Researcher: The target is the ribosomal-processing cysteine protease Prp from Bacillota.

Target sequence: MIRTVFWQDAKDPSRLVGFDVKGHADFGEAGHDLLCAAVSGIVTAALNTFQEATDFGDRVQIRCNEGDVSLRVEQSLETVQQTVCQTLLLGLQINMEQLEKKYPDHIGVEYRRSL

Starting minibinder: DVEDDKEQFYQIIEKLKEKAENSDDDDEEARRYKLLAKVATALLQMAEAWMAVMEEDGDDEDDAEYMLRQFLKHLLKIINN

Here is the predicted structure of the unmutated complex.
Amino acid sequence: MIRTVFWQDAKDPSRLVGFDVKGHADFGEAGHDLLCAAVSGIVTAALNTFQEATDFGDRVQIRCNEGDVSLRVEQSLETVQQTVCQTLLLGLQINMEQLEKKYPDHIGVEYRRSL
Amino acid sequence: DVEDDKEQFYQIIEKLKEKAENSDDDDEEARRYKLLAKVATALLQMAEAWMAVMEEDGDDEDDAEYMLRQFLKHLLKIINN
Repeated sequence: MIRTVFWQDAKDPSRLVGFDVKGHADFGEAGHDLLCAAVSGIVTAALNTFQEATDFGDRVQIRCNEGDVSLRVEQSLETVQQTVCQTLLLGLQINMEQLEKKYPDHIGVEYRRSL
Repeated sequence: DVEDDKEQFYQIIEKLKEKAENSDDDDEEARRYKLLAKVATALLQMAEAWMAVMEEDGDDEDDAEYMLRQFLKHLLKIINN
């Protein structure tokens, strides 16, 4: 089962400040799970954009380990950077929620308040 | 309908790239258009990755259109602000 957590701002839960994606062996046999490929493609598109938008620098922290991806956004972003972050995180949220609706036994989406 | 929504995304991406090119490189507005073009491209890539693995039936096409329309709504909201 892949589990995704979206972190919400402590003061404004409509504002996302990060995500975690865990799990990947529960999709079935290695190399046969199209759902794993979809999740990898969606997460990769988001991460590549955060990395290519070099203006974020140290204000966006990305950690990639075996079966574990996490991203955190510092609250000190400029207005343009904040807008980009929210749009990408909302895009990721919509994709993962749609996958959860289709594959509820394989995809879980949770929300937690930061702090 | 999915193809029409994807065409709207391509048109927005091209328009944002044009606005970025028509501005000075050091201009804050040009930087904004560059970032928004990258975001729009990423959203389209996410949608395409999702659609590549969906089983084809009537419900799947409606879900793809819903996702694309939500992305367009948020993107246009940001562009207009």

Modeller: Every structure and outcome here is a computed prediction, not an assay result.

Researcher: What do M46Y, A49K and D63P do together in the binder?

Modeller: On its second helix, Met46 rests against the target's Ile42, Ala45, Ala46 and Gly91, and Ala49 against Gly41. Asp63, on its third, forms a salt bridge with target Lys102. The mutant ranks far worse, with no reliable binding mode. Crowding or a helix-breaking proline could each be responsible.

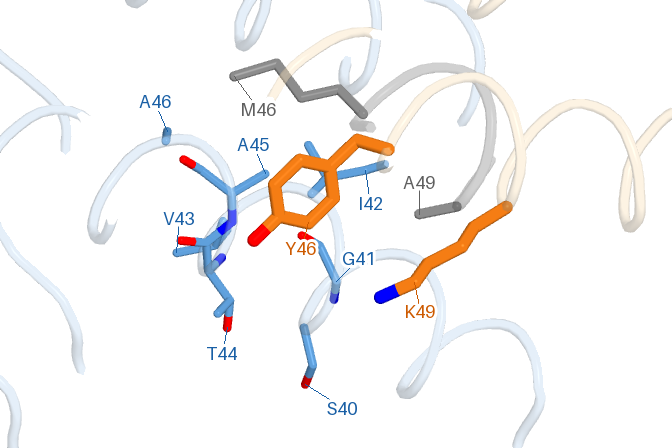
M46Y and A49K, overlaid on the earlier pose near target Gly41, Ile42, Ala45 and Ala46, with old side chains gray, new ones orange and target residues blue. The close-ups each come from a single predicted structure, whose polar contacts are dashed; a bond that most other predictions lack is treated as absent in the text.

Researcher: What about L43S?

Modeller: Leu43, on the second helix, only grazes the target's Thr87 and Gly91. The calculation strongly disfavors serine and cannot place the binder with confidence. Such light contacts hardly explain that, but hydrophobic bulk here may support the binder's own fold.

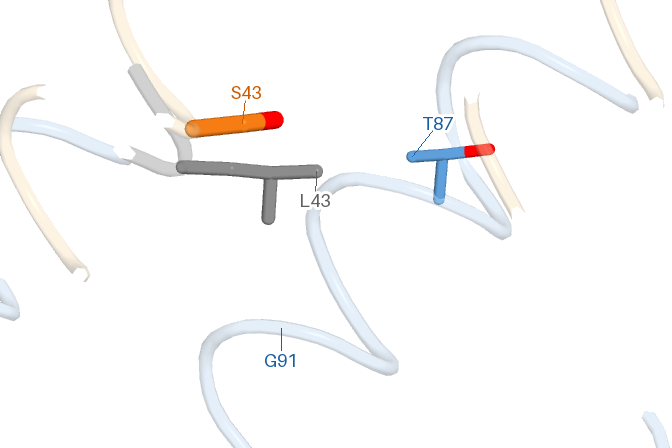
L43S beside target Thr87 and Gly91.

Researcher: And Q70E, on the third helix?

Modeller: Gln70 brushes target Ile94. The mutation is predicted to be harmless, without helping. Glutamate keeps that faint contact, though binder Arg31 loses its salt bridge to target Asp55. The position seems peripheral enough to tolerate a charge.

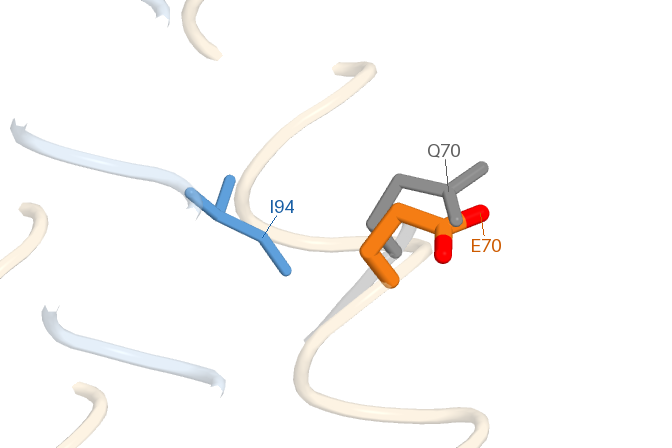
Q70E next to target Ile94.

Researcher: How does L35I compare with the parent sequence?

Modeller: Leu35, on the second helix, lies against the target's Ala53 and Val84. The ranking is essentially unchanged. Isoleucine meets Ala53 and Thr54, and binder His74 gains target Leu90, while binder Arg31 loses its salt bridges and Arg32 leaves target Val80. Gains and losses may cancel.

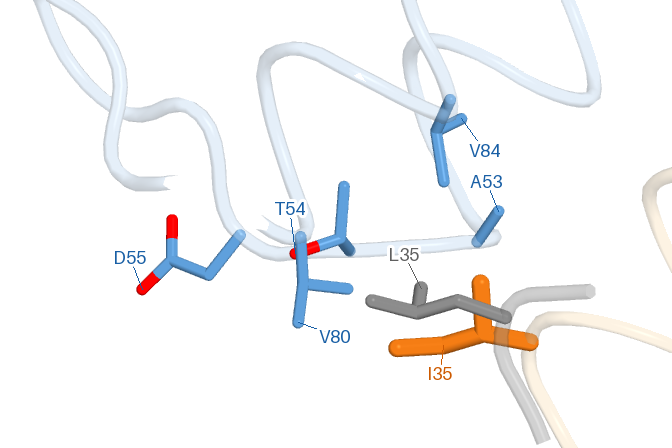
L35I among target Ala53, Thr54, Asp55, Val80 and Val84.

Researcher: One helical turn along, what happens with V39Q?

Modeller: Val39 nestles against Val84, Thr87 and Leu88 on a target helix. Glutamine ranks worse, and the complex becomes uncertain. A longer, polar side chain probably fits this largely nonpolar patch poorly.

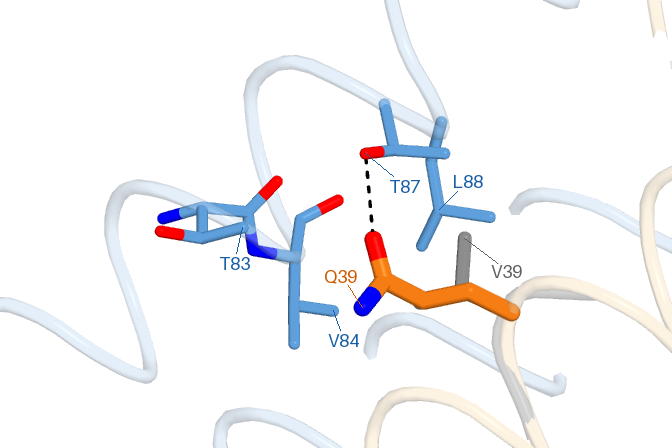
V39Q facing target Thr83, Val84, Thr87 and Leu88.

Researcher: And V39I?

Modeller: This adds one carbon to the valine in that same patch. It too is predicted to be harmful, with no dependable pose. Polarity cannot explain both results, so I infer that space is tight.

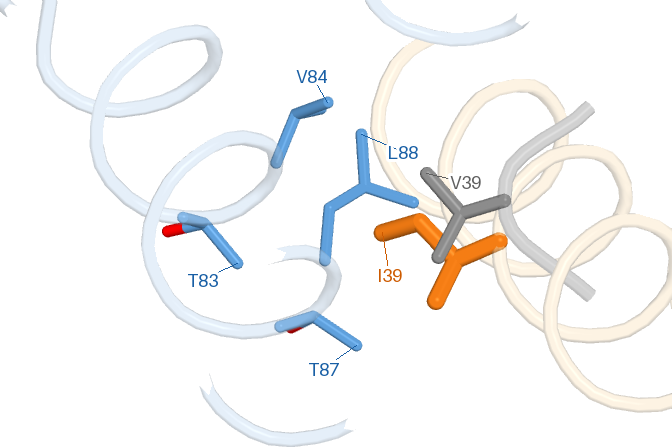
V39I facing target Thr83, Val84, Thr87 and Leu88.

Researcher: What about combining L43M, A47M and M54Y?

Modeller: All lie on the second helix. Leu43 skims the target's Thr87 and Gly91, Ala47 skims Asn95, and Met54 leans on Lys102. The calculation disfavors this mutant and settles on no convincing arrangement. The added bulk at 47 or 54 may not fit, but no mutation is isolated.

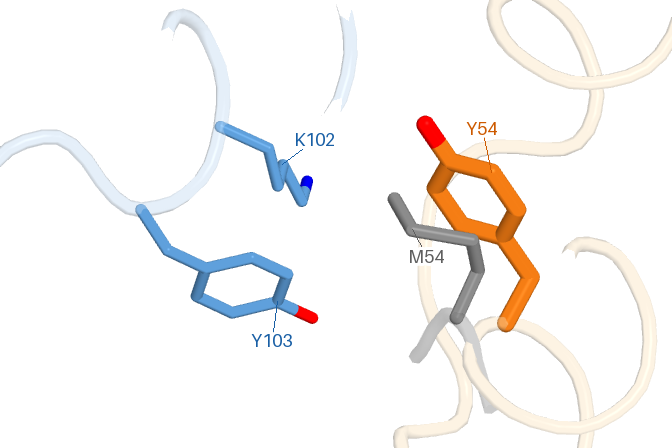
M54Y near target Lys102 and Tyr103.

Researcher: What does D60E do?

Modeller: Asp60, in the loop before the third helix, pairs with target Lys102. The mutant ranks about level with the parent sequence. Glutamate keeps the charge but scarcely reaches the lysine, suggesting that this salt bridge contributes little.

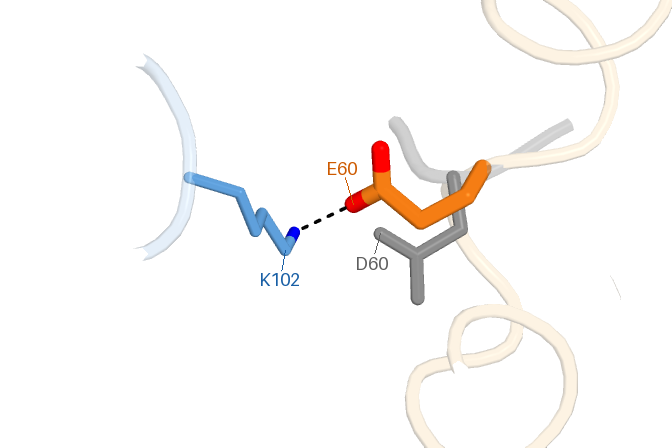
D60E beside target Lys102.

Researcher: Back at position 70, how does Q70W fare?

Modeller: It replaces the glutamine that brushes target Ile94, and the calculation is indifferent. Tryptophan covers the target's Leu90 and Ile94, and binder Lys38 and Asp57 gain contacts. However, binder Arg31 loses its salt bridges and Val39 leaves target Leu88, perhaps offsetting the extra packing.

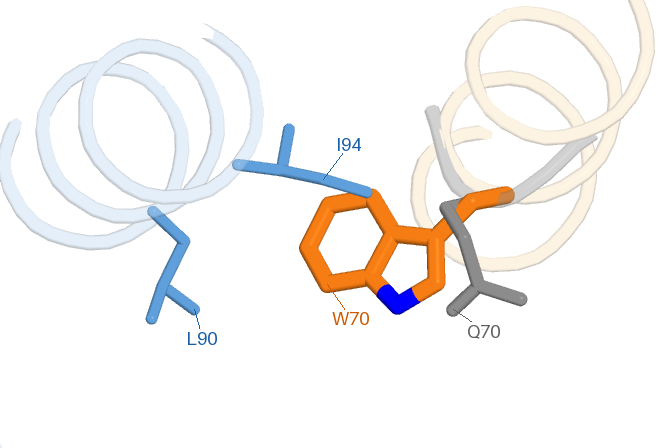
Q70W with target Leu90 and Ile94.

Researcher: Suppose the second helix takes A42Y, Q45Y and M46Y.

Modeller: Ala42 sits against target Thr49, Gln45 grazes target Ala45, and Met46 fills the space by the target's Ile42, Ala46 and Gly91. This mutant ranks much lower and has no trustworthy pose. Three rings probably overcrowd closely packed helices. M46Y also appears in the first mutant, but never alone.

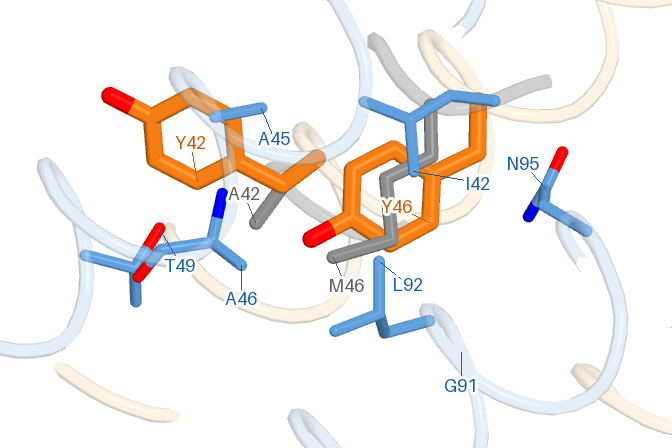
M46Y and A42Y amid target Ile42, Ala45, Ala46, Thr49 and Gly91.

Researcher: What about L35W, A49M and Y66Q?

Modeller: Leu35 contacts the target's Ala53 and Val84, Ala49 meets Gly41, and Tyr66, on the third helix, lies against Gln98. Together they are predicted to be neutral. Tryptophan extends to target Asp55, Val80 and Gln81, and methionine adds Ile42. Gln66 has no lasting partner, and the binder's Arg31 and Asp63 each lose a salt bridge. Position 35 appears roomy, though opposing effects could be hidden.

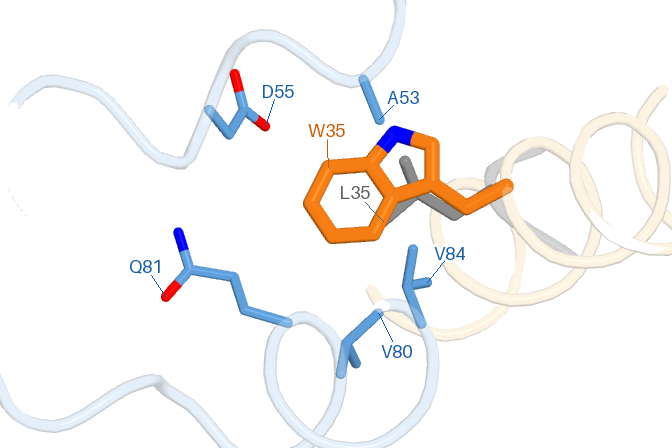
L35W among target Ala53, Asp55, Val80, Gln81 and Val84.

Researcher: And R31K with L43M and F71Y?

Modeller: Arg31, on the second helix, forms salt bridges with the target's loop residues Asp55 and Glu78. Leu43 lightly touches Thr87 and Gly91, and Phe71, on the third helix, covers Gly91 and Ile94. The mutant ranks lower, its placement unresolved. Lysine's shorter reach or a buried tyrosine hydroxyl might be responsible, as might L43M, shared with another disfavored mutant.

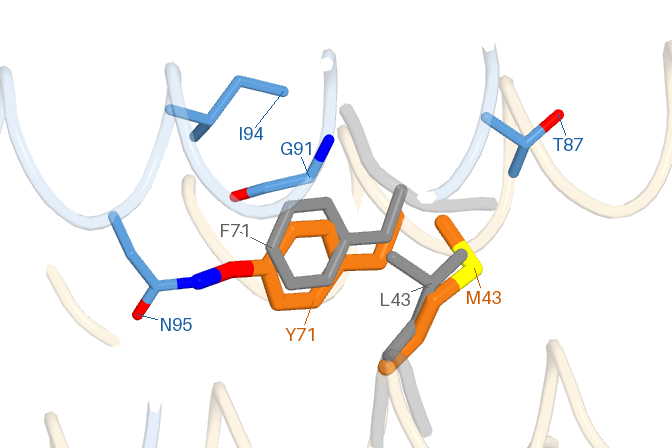
F71Y and L43M near target Thr87, Gly91, Ile94 and Asn95.

Researcher: What happens with W50Y?

Modeller: Trp50, on the second helix, contacts the target's Ile42, Gln98 and Leu99. Tyrosine is favored by the calculation, so this mutant becomes the parent sequence. It keeps Gln98 and Leu99 but gives up Ile42. Binder Met67 and His74 gain target Gln98 and Leu90, respectively, while Ala49 leaves Gly41. The smaller ring may let the third helix settle closer.

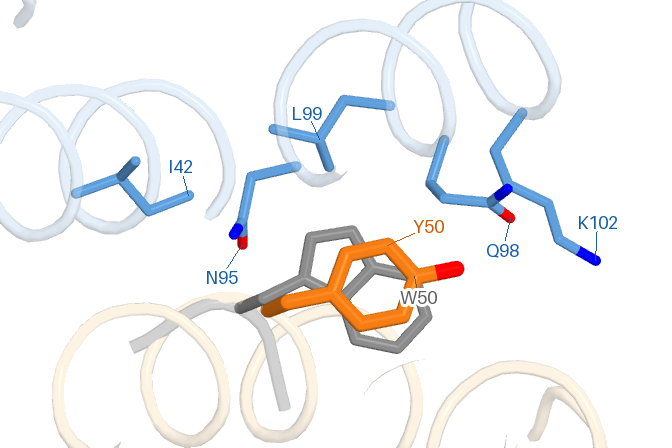
W50Y among target Ile42, Asn95, Gln98, Leu99 and Lys102.

Researcher: How about M46Q on that background?

Modeller: Met46 still lies among the target's Ile42, Ala45, Ala46 and Gly91. Glutamine ranks worse. It touches Ile42 and hydrogen-bonds to its backbone, but loses the other contacts. That bond apparently cannot replace methionine's flexible, nonpolar fit.

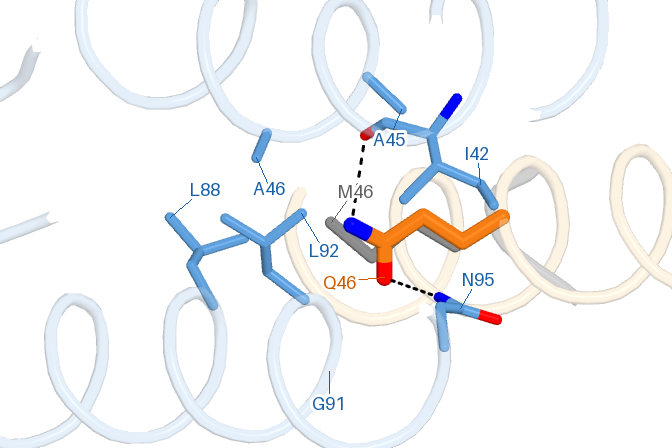
M46Q near target Ile42, Ala45, Ala46 and Gly91.

Researcher: And R32L, early in the second helix?

Modeller: In the current parent sequence, Arg32 has no stable target partner. Leucine is predicted to be helpful and is carried forward. It rests on the target's Val80 and Thr83, and binder Arg31 also reaches Val80. Covering this nonpolar surface plausibly outweighs losing binder Asp59's salt bridge to target Lys102 and Ile78's contact with target Thr87.

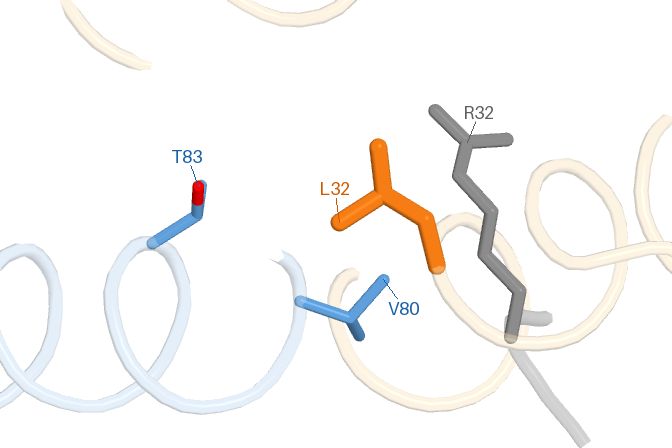
R32L beside target Val80 and Thr83.

Researcher: What do A49G, V53A and D63R do?

Modeller: Ala49 now grazes the target's Ala38 and Ile42. Val53, a turn later, contacts Leu34, Ala38 and Tyr103, and Asp63 pairs with Lys102. The combination is heavily disfavored. Both shortened residues retain only Ala38, and Arg63 trades the salt bridge for a hydrogen bond to target Gln98. Lost packing, glycine's flexibility and the charge reversal could all contribute.

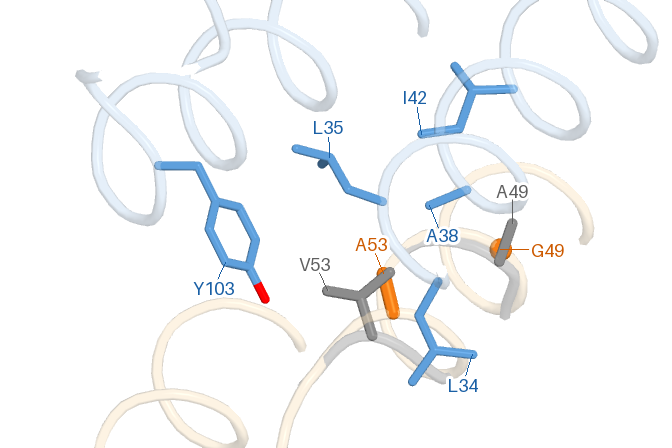
V53A and A49G near target Leu34, Ala38, Ile42 and Tyr103.

Researcher: What about L35Y?

Modeller: Leu35 currently touches the target's Ala53, Thr54 and Val84. Tyrosine ranks higher and joins the parent sequence. It keeps Ala53 and Thr54, and both contacts and hydrogen-bonds to Asp55. A ring with a polar tip seems suited to this junction of helix and loop, where neither isoleucine nor the tryptophan combination makes that bond.

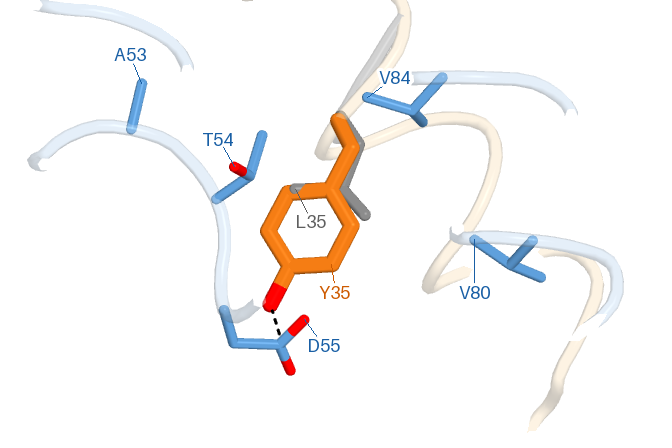
L35Y among target Ala53, Thr54, Asp55, Val80 and Val84.

Researcher: And A42T, L43F and Q70R together?

Modeller: Ala42 now only skims the target's Ala45, Thr49 and Leu88, and Leu43 skims Thr87 and Gly91. Gln70 rests on Ile94. The mutant ranks better, and all three mutations are kept. Thr42 packs against target Ala45 and Thr49, hydrogen-bonding to the latter. Phe43 covers Gly91 and Ile94, and Arg70 adds a salt bridge to Glu97. Binder Met46 shifts from target Gly91 toward Leu92 and Asn95. Each mutation plausibly tightens the fit, but the credit cannot be divided.

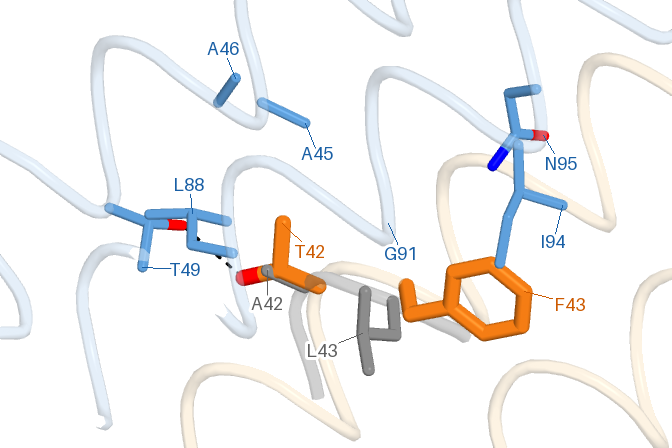
A42T and L43F near target Ala45, Thr49, Gly91 and Ile94.

Researcher: Which design is best overall?

Modeller: That last mutant, carrying R32L, L35Y, A42T, L43F, W50Y and Q70R. It ranks far better than the start, with a confidently predicted interface.

Final sequence: DVEDDKEQFYQIIEKLKEKAENSDDDDEEARLYKYLAKVATTFLQMAEAYMAVMEEDGDDEDDAEYMLRRFLKHLLKIINN

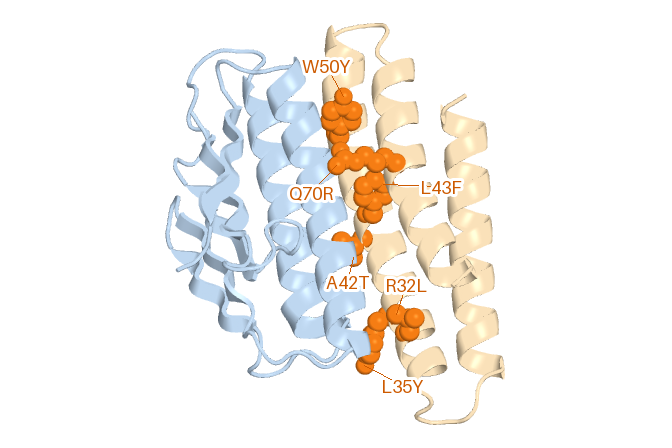
The final complex, with the target pale blue, the binder pale orange and side chains that differ from the start as orange spheres.

Researcher: So what does this target want from a binder?

Modeller: The predictions favor a closely fitted, mostly nonpolar second helix, supported by the third. At the center, they prefer compact valine at binder position 39, against target Thr87 and Leu88, and methionine at 46, against target Ile42 and Ala46. Leucine at 32 covers target Val80. Tyrosine suits 50, by target Gln98 and Leu99, and 35, by target Asp55, although that hydrogen bond is absent from the final model.

Thr42, Phe43 and Arg70 are favored as a set. Binder Arg31, Val53 and Phe71 also hold the modelled interface, but none is tested alone.

The calculations argue against enlarging Val39, placing serine at 43 or glutamine at 46, and crowding the center with tyrosines. Shrinking 49 and 53 while reversing the charge at 63 is also disfavored. Peripheral positions 60 and 70 are more forgiving, and extra contacts alone do not guarantee stronger predicted binding.